The starting design was a nanobody (VHH) that sat against an archaeal dihydrofolate reductase, touching it with all three of its binding loops, CDR1, CDR2 and CDR3. All structures and outcomes, whether gains, losses or no change, were computational predictions rather than measurements.

Target sequence: MRIVALVACDLNGAIGKQGDLPWRLPSDLARFKQRTMGAPIIMGRKTYESIGRPLPGRLNIVISRTSNFEGVIMARSPAAAITACGAVDEAFIIGGGEIYRLFDLDILELTVVQTTIEGADTFFEIPAQMEISSIAESQQGENDEHPWVLKILERTQ

Starting nanobody: QVQLVESGGGLVQAGGSLRLSCAASGRTRSLMEMGWFRQAQGKEREFVATINLYYGDEYYTNSVKGRFTISRDDATNTVYLQMNSLKPEDTAIYYCAARHGGKRLPKDLVKMFAYWGQGTQVTVSS

Backbone model:
Amino acid sequence: MRIVALVACDLNGAIGKQGDLPWRLPSDLARFKQRTMGAPIIMGRKTYESIGRPLPGRLNIVISRTSNFEGVIMARSPAAAITACGAVDEAFIIGGGEIYRLFDLDILELTVVQTTIEGADTFFEIPAQMEISSIAESQQGENDEHPWVLKILERTQ
Amino acid sequence: QVQLVESGGGLVQAGGSLRLSCAASGRTRSLMEMGWFRQAQGKEREFVATINLYYGDEYYTNSVKGRFTISRDDATNTVYLQMNSLKPEDTAIYYCAARHGGKRLPKDLVKMFAYWGQGTQVTVSS
């Protein structure tokens, strides 16, 4: 099973500021939805509370030591989250920032948003063992607030 | 504060179509979800359809799946409900509702939504 992280960050690696939504990128979110459909998605408690409802068509796994939510699989550890995925080809880590660090990633799909967040307080750092395997051309859909570049990174060893 | 203004209700024959609109104004950027609830005479307000404004996912109650479609226009902060193949059972006051992302998730969907429009009447005759 490949563990794939889906991350959007600014030019400095920032992913958020005090829980605010830093941008609206409908075309990247359409890609996210298409990419994750039918697969397990793993997230932290704060990410799930922000979404508020299970994302349809995907096995929703929420990591928390203490919380209980209906309609999702609660995992008390990263290992329990991986076990809950079952026999699948890919599972997706969708955040938040603390959650990405809990897993040994096989693939990182990194949306680099062509802006900078003023006063950012949460950052994503590319794991040292991951190397760029492709960089797409810059794109900006009709309602995207900013241009963005998709980078695919893979673990080398 | 968020203000919600519905339009598009009316009288239609069974099998017909209507399109409801809900325009949001005020502090709209931080909205997480918008959509539609309805209340038939003598019944409790029930979920119809919502869309997550960040993730794009759509939610439908079972009785409207395949007949109703929710959509949005981010440029105008407007959400639409296209209602096709209307039935007399769809007769109700339709309310637009919206919420921010929350720290607590109440069990009742109606309680998750903090902002409500005044409602628009939809009447389906045979």

Residues are numbered sequentially along each chain, without an antibody numbering scheme, and belong to the nanobody unless assigned to the target.

Target R53 was surrounded: E33 formed a salt bridge with it, T50 hydrogen-bonded to it, and Y59 and L109 lay against it. In CDR2, Y55 covered a hydrophobic patch of target F32, I51 and L55, Y54 touched target L21 and L29, and D57 paired with target R58. CDR3 followed the end of a target helix, with L105 resting on target Y48, E49, G52 and F69. Each mutant was compared with the baseline, the best design up to that point.

The first mutant, E33M with M112H, was strongly disfavored by the calculation. Methionine could not supply the negative charge that E33 had offered target R53, and histidine put a polar ring where M112 had rested on target G52. No reliable complex emerged, so these explanations were inferences from the old contacts.

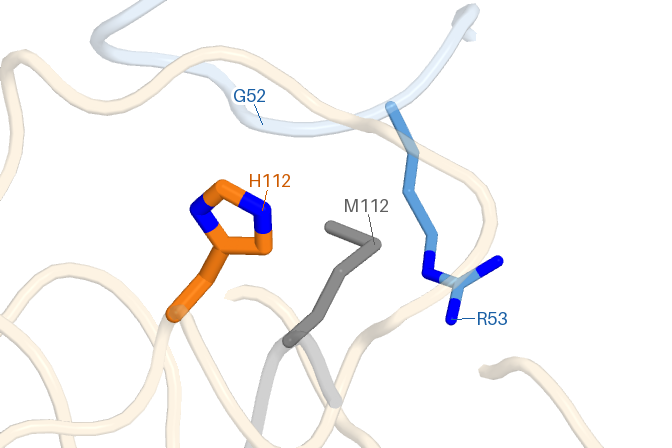
M112H near target G52 and R53, with the old side chain gray, the new one orange and target residues blue. These views use one predicted model apiece and draw its polar contacts as dashes; the text counts only contacts that most of the models share.

Y59A with M112I was predicted to weaken binding greatly. Y59 had lain against target R53 and P56 while hydrogen-bonding to the backbone of target P54, and alanine has neither the ring nor the hydroxyl for those roles. Branched isoleucine may also have fitted less easily than methionine against target G52. The mutant's placement on the target was uncertain.

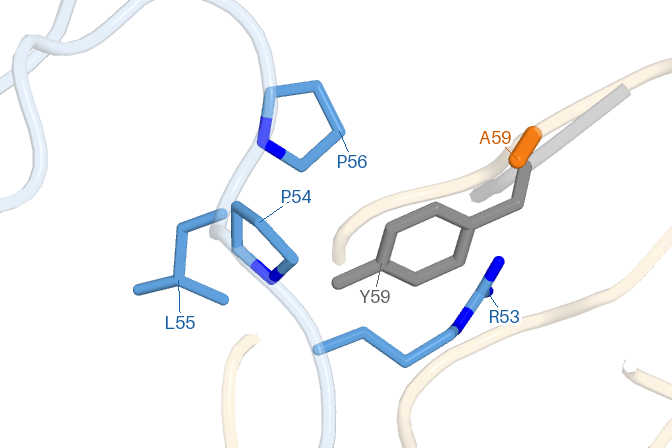
Y59A beside target R53, P54, L55 and P56.

The pair T50Y and D57S was far inferior by the score, and gave no dependable binding geometry. A bulky tyrosine replaced the small hydrogen-bonding partner of target R53. Serine removed the charge with which D57, lying against target K33 and P56, had engaged target R58. Either change could have been responsible.

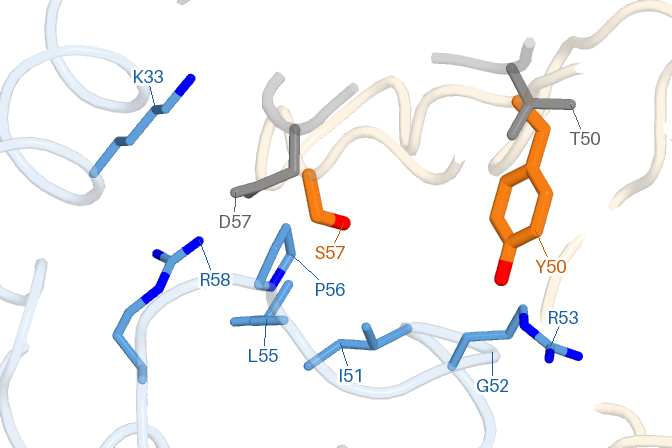
T50Y and D57S with target K33, R53, P56 and R58.

Combining Y55L, Y59R and L105I produced a large predicted loss of binding. Leucine offered less surface than Y55 had spread over the hydrophobic patch, and R59 brought a positive charge to a position beside target R53, where repulsion was plausible. L105I reshaped the side chain facing the target helix. Without a trustworthy model of the complex, the new contacts could not be judged.

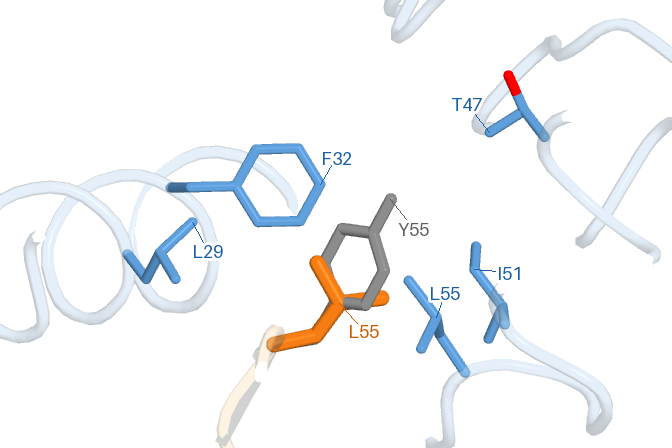
Y55L, laid onto the earlier design's pose, among target L29, F32, I51 and L55.

L31K with E33M was heavily disfavored by the calculation. L31 had only grazed target R24, whereas E33 had held a salt bridge to target R53. Once more the nanobody found no well-defined position. Two poor mutants now shared E33M, which suggested that the acid mattered, although neither tested it alone.

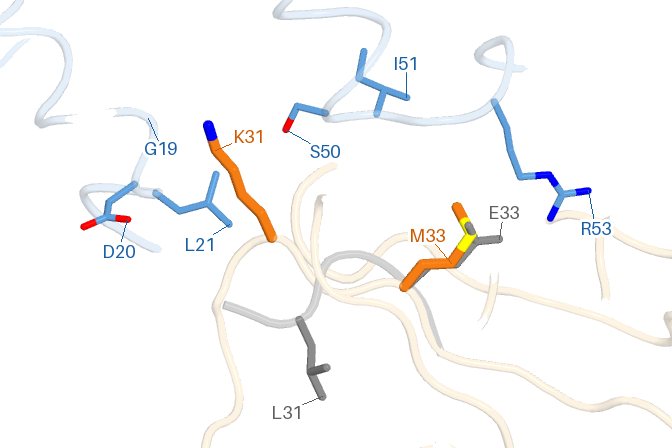
L31K and E33M, laid onto the earlier design's pose, with target D20, L21, S50 and R53.

Three CDR3 mutations, G102L, L105I and L109I, were predicted to strengthen binding greatly. G102 had made only glancing contact with target E49 and S50, but L102 formed a main-chain hydrogen bond to the backbone of target S50, and R99 gained a bond to that backbone too. I105 kept the partners of the former leucine, while I109 largely withdrew from target R53. Since the new bond at 102 used no side-chain atoms, replacing flexible glycine may have helped by steadying the loop. All three mutations entered the baseline.

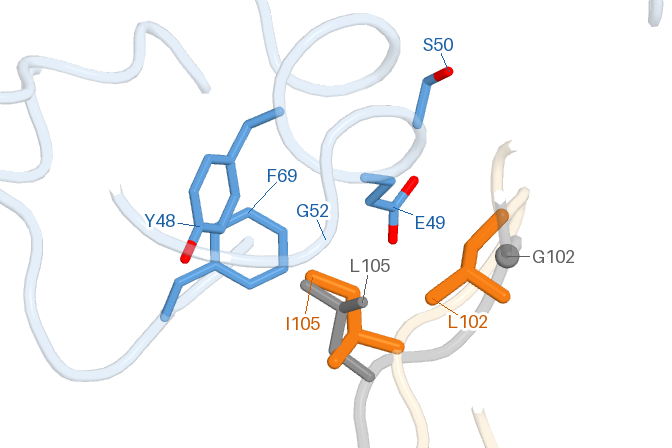
G102L and L105I alongside target Y48, E49, S50, G52 and F69.

Against this new baseline, Y54T with L102N was far inferior by the score. Y54 had rested on target L21, whereas the shorter threonine merely brushed target L29. N102 preserved the backbone bond to target S50, and I109 moved against target R53. Lost packing at 54 was a plausible cause, though asparagine may have carried a cost that the contacts did not show.

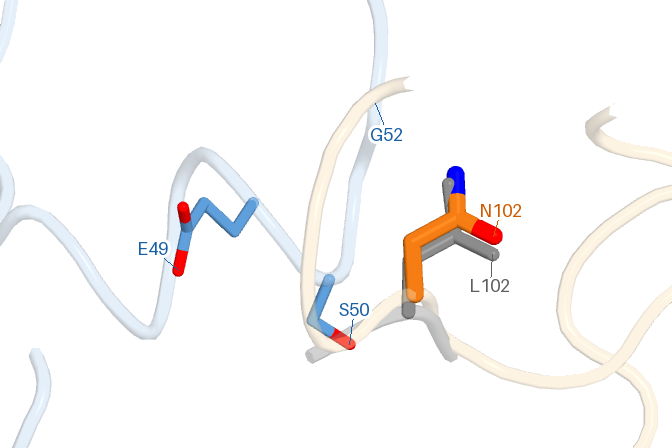
L102N next to target E49, S50 and G52.

L31D with L102H was predicted to weaken binding sharply. D31 touched target L21 but placed its negative charge near target D20. The backbone hydrogen bonds from residues 28, 29 and 31 to target R24 disappeared, as did the salt bridge between R29 and target E145. Meanwhile, the backbone bond at 102 shifted from target S50 to E49. New contacts, including a salt bridge from K107 to target E70, apparently did not compensate.

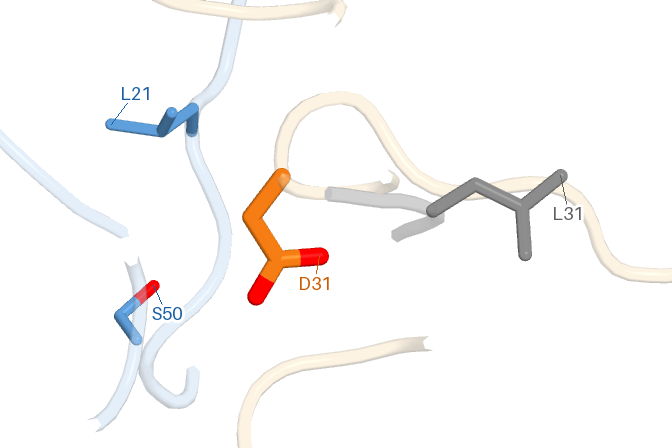
L31D near target L21 and S50, with the old binder laid onto the new pose.

The mutant carrying Y55V and Y59H was strongly disfavored. Valine still touched target F32, I51 and L55, and histidine still lay against target R53 and P56, but the hydrogen bond to the backbone of target P54 was gone. CDR1 also lost backbone bonds to target R24, and R29 came close to that like charge. Smaller side chains could thus keep the same neighbors while probably filling the site less well.

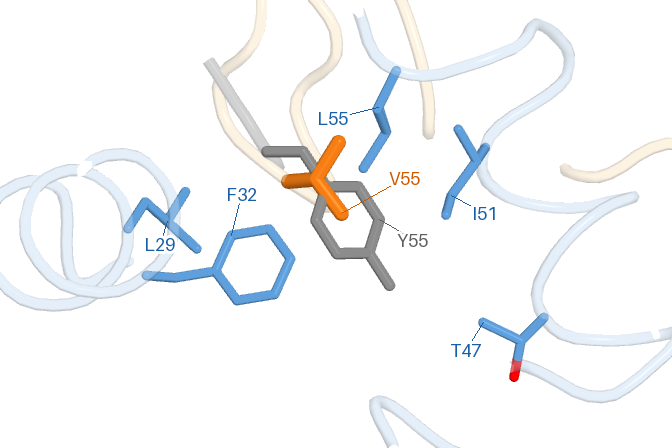
Y55V among target L29, F32, T47, I51 and L55.

G101P with R104K was superior by the score. Where glycine had scarcely reached target S50, proline packed against both target L21 and S50. K104, like the arginine before it, hardly met target E49. Elsewhere, D57 gained a salt bridge to target K33 and R29 a bond to the backbone of target L21, while T28 lost its bond to target R24 and M32 its packing against target S50. Proline's added surface and rigidity seemed the likelier source of the gain, but the mutations were not separated. Both were carried forward.

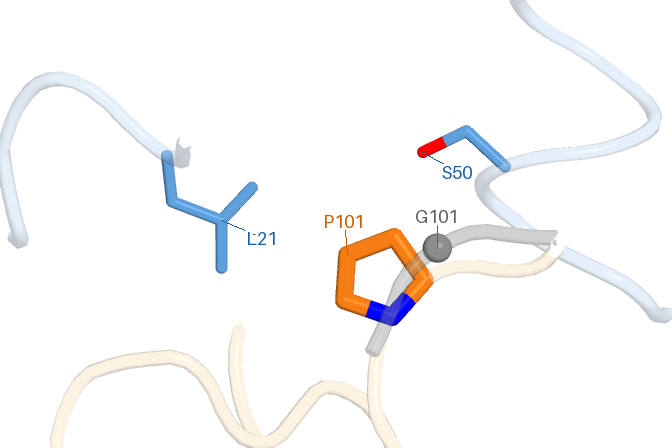
G101P beside target L21 and S50.

T50Q, P101M and L102Y brought a large predicted loss of binding. All three lengthened or enlarged a side chain at a close contact: T50 had bonded to target R53, P101 had fitted against target L21 and S50, and L102 had paired with the backbone of target S50. Crowding or a looser CDR3 was possible, but the modelled complex was too uncertain to tell.

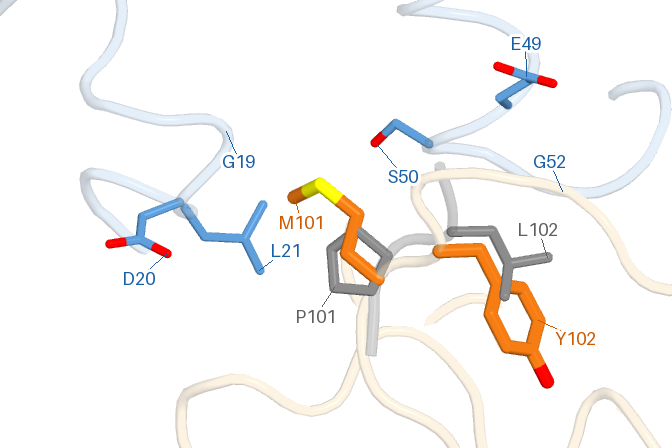
P101M and L102Y with target D20, L21, E49 and S50.

E33D with G56E was far inferior to the baseline by the score. Aspartate kept the charge of E33 but was one carbon shorter, and it made no persistent contact with the target. E56 gained a backbone hydrogen bond to target K33, and I109 settled against target R53. The lost salt bridge suggested that position 33 needed reach as well as charge.

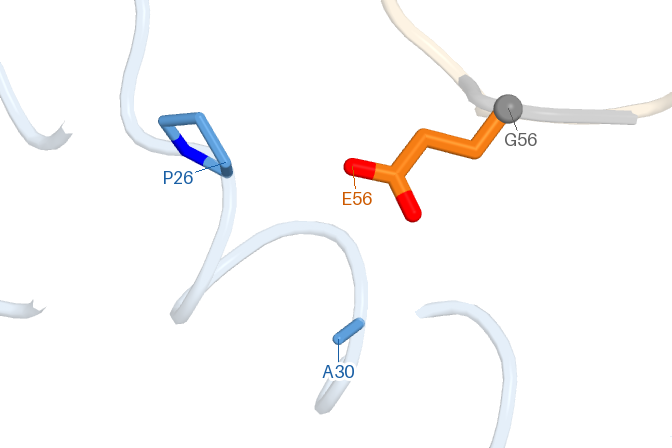
G56E near target P26 and A30.

P101I with I109Y was disfavored by the calculation. Isoleucine retained proline's contacts with target L21 and S50, and tyrosine packed against target R53, which I109 had only skimmed. However, L102 lost its backbone bond to target S50. Proline may have been supporting its neighbor's geometry in a way that similar packing could not replace.

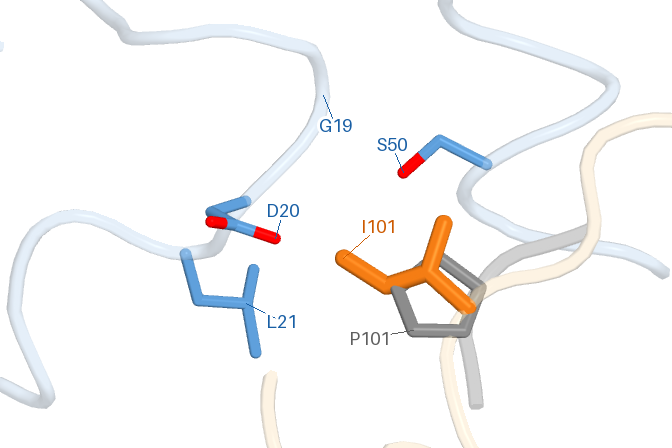
P101I with target G19, D20, L21 and S50.

Together, Y55T, P101R and L102I were predicted to weaken binding. T55 reached target I51 and L55 but gave up tyrosine's contacts with target L29 and F32. R101 hydrogen-bonded to target S50 while leaving target L21, and I102 lost the backbone bond to target S50. Gains elsewhere, such as F47 against target R53, seemingly could not offset thinner coverage of the patch and the altered CDR3.

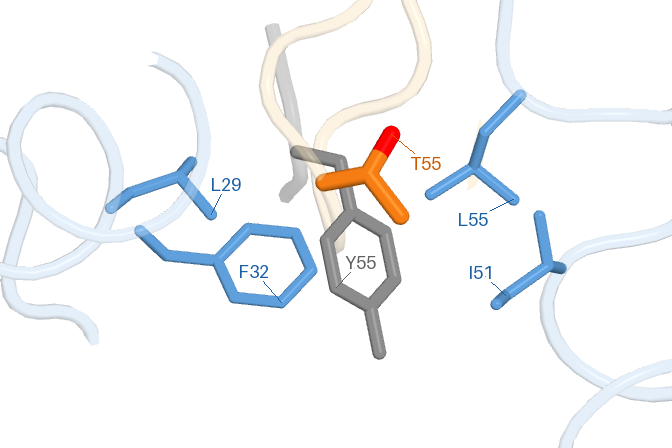
Y55T facing target L29, F32, I51 and L55.

Y54R with G56D was favored by the calculation. R54 stayed against target L21, presumably through the hydrocarbon part of its long side chain, but no longer covered target L29. D56 took up that contact and made a backbone hydrogen bond to target K33, which glycine had only brushed. R27 gained a salt bridge to target D20 and M32 packed against target S50 and I51, although CDR1 lost hydrogen bonds to target P22 and R24. With changes so widespread, neither mutation could be credited alone. Both joined the baseline.

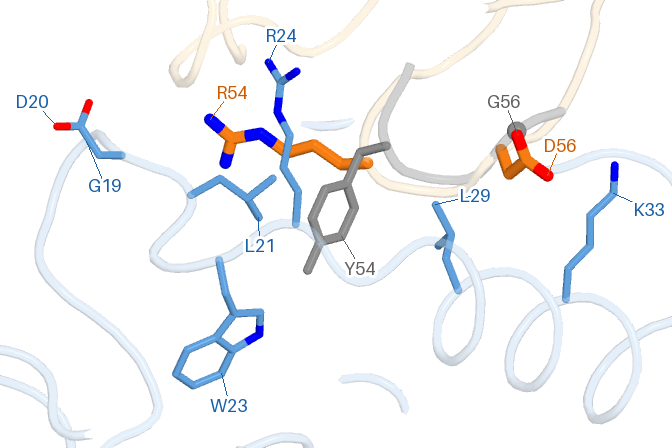
Y54R and G56D with target D20, L21, R24, L29 and K33.

The combination of M32Q, E33Q and K103Y was far inferior by the score, and could not be placed reliably on the target. Q32 made polar a side chain that had lain against target S50 and I51, while K103 had been only marginally in contact with target E49. Q33 kept glutamate's length without its charge, so the result was again consistent with a need for the salt bridge to target R53.

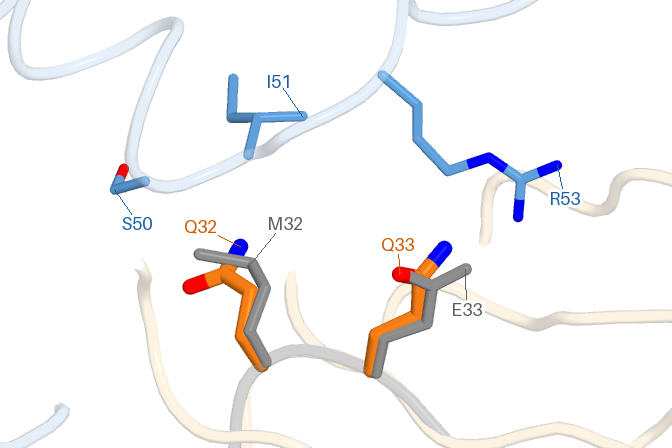
M32Q and E33Q, laid onto the earlier design's pose, near target S50, I51 and R53.

Y55A, L102S and I105F were predicted to weaken binding greatly. Alanine retained only target L55 from the hydrophobic patch. Neither S102 nor R99 bonded to the backbone of target S50, and the salt bridge from R27 to target D20 was lost. F105 kept the same partners as isoleucine, which made the other two mutations the likelier causes.

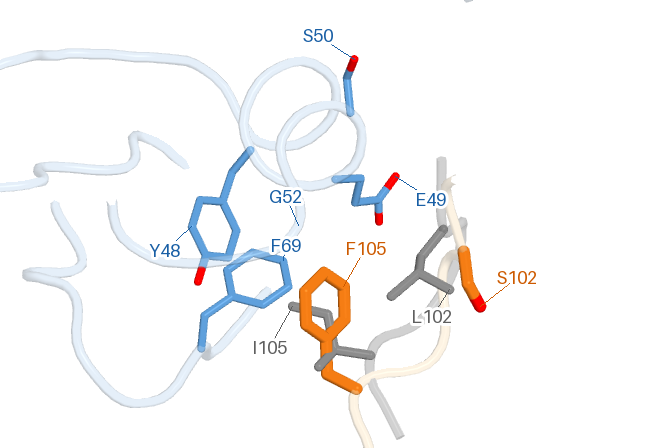
L102S and I105F beside target Y48, E49, S50, G52 and F69.

The best design overall therefore carried Y54R, G56D, G101P, G102L, R104K, L105I and L109I. It was far superior to the starting nanobody by the score, and its interface was predicted with confidence.

Final nanobody: QVQLVESGGGLVQAGGSLRLSCAASGRTRSLMEMGWFRQAQGKEREFVATINLRYDDEYYTNSVKGRFTISRDDATNTVYLQMNSLKPEDTAIYYCAARHPLKKIPKDIVKMFAYWGQGTQVTVSS

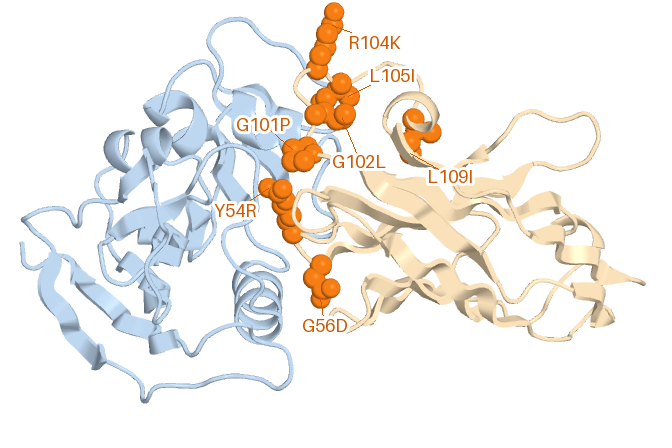
The whole final complex, with the target pale blue, the binder pale orange and side chains that differ from the start shown as orange spheres.

Because every mutant held several mutations, the preferences of single positions remained inferences. Around target R53, the predictions favored a full-length acid at E33, a small hydrogen-bonding residue at T50, a flexible methionine at M112, and a tyrosine at Y59 that also reached the backbone of target P54. They favored the large aromatic Y55 over target F32, I51 and L55, with the acid D57 beside target R58. Along the target helix, they favored P101 and L102 in place of glycines, with backbone hydrogen bonding to target S50 and an aliphatic side chain at 105. Near target L21 and L29, the preferred pairing was a long R54 with D56.

The changes to avoid, by these predictions, were shortening or neutralizing E33, enlarging T50, shrinking Y55, replacing Y59, placing an acid at 31 near target D20, and disturbing P101 and L102. New contacts elsewhere did not rescue any mutant that made those changes.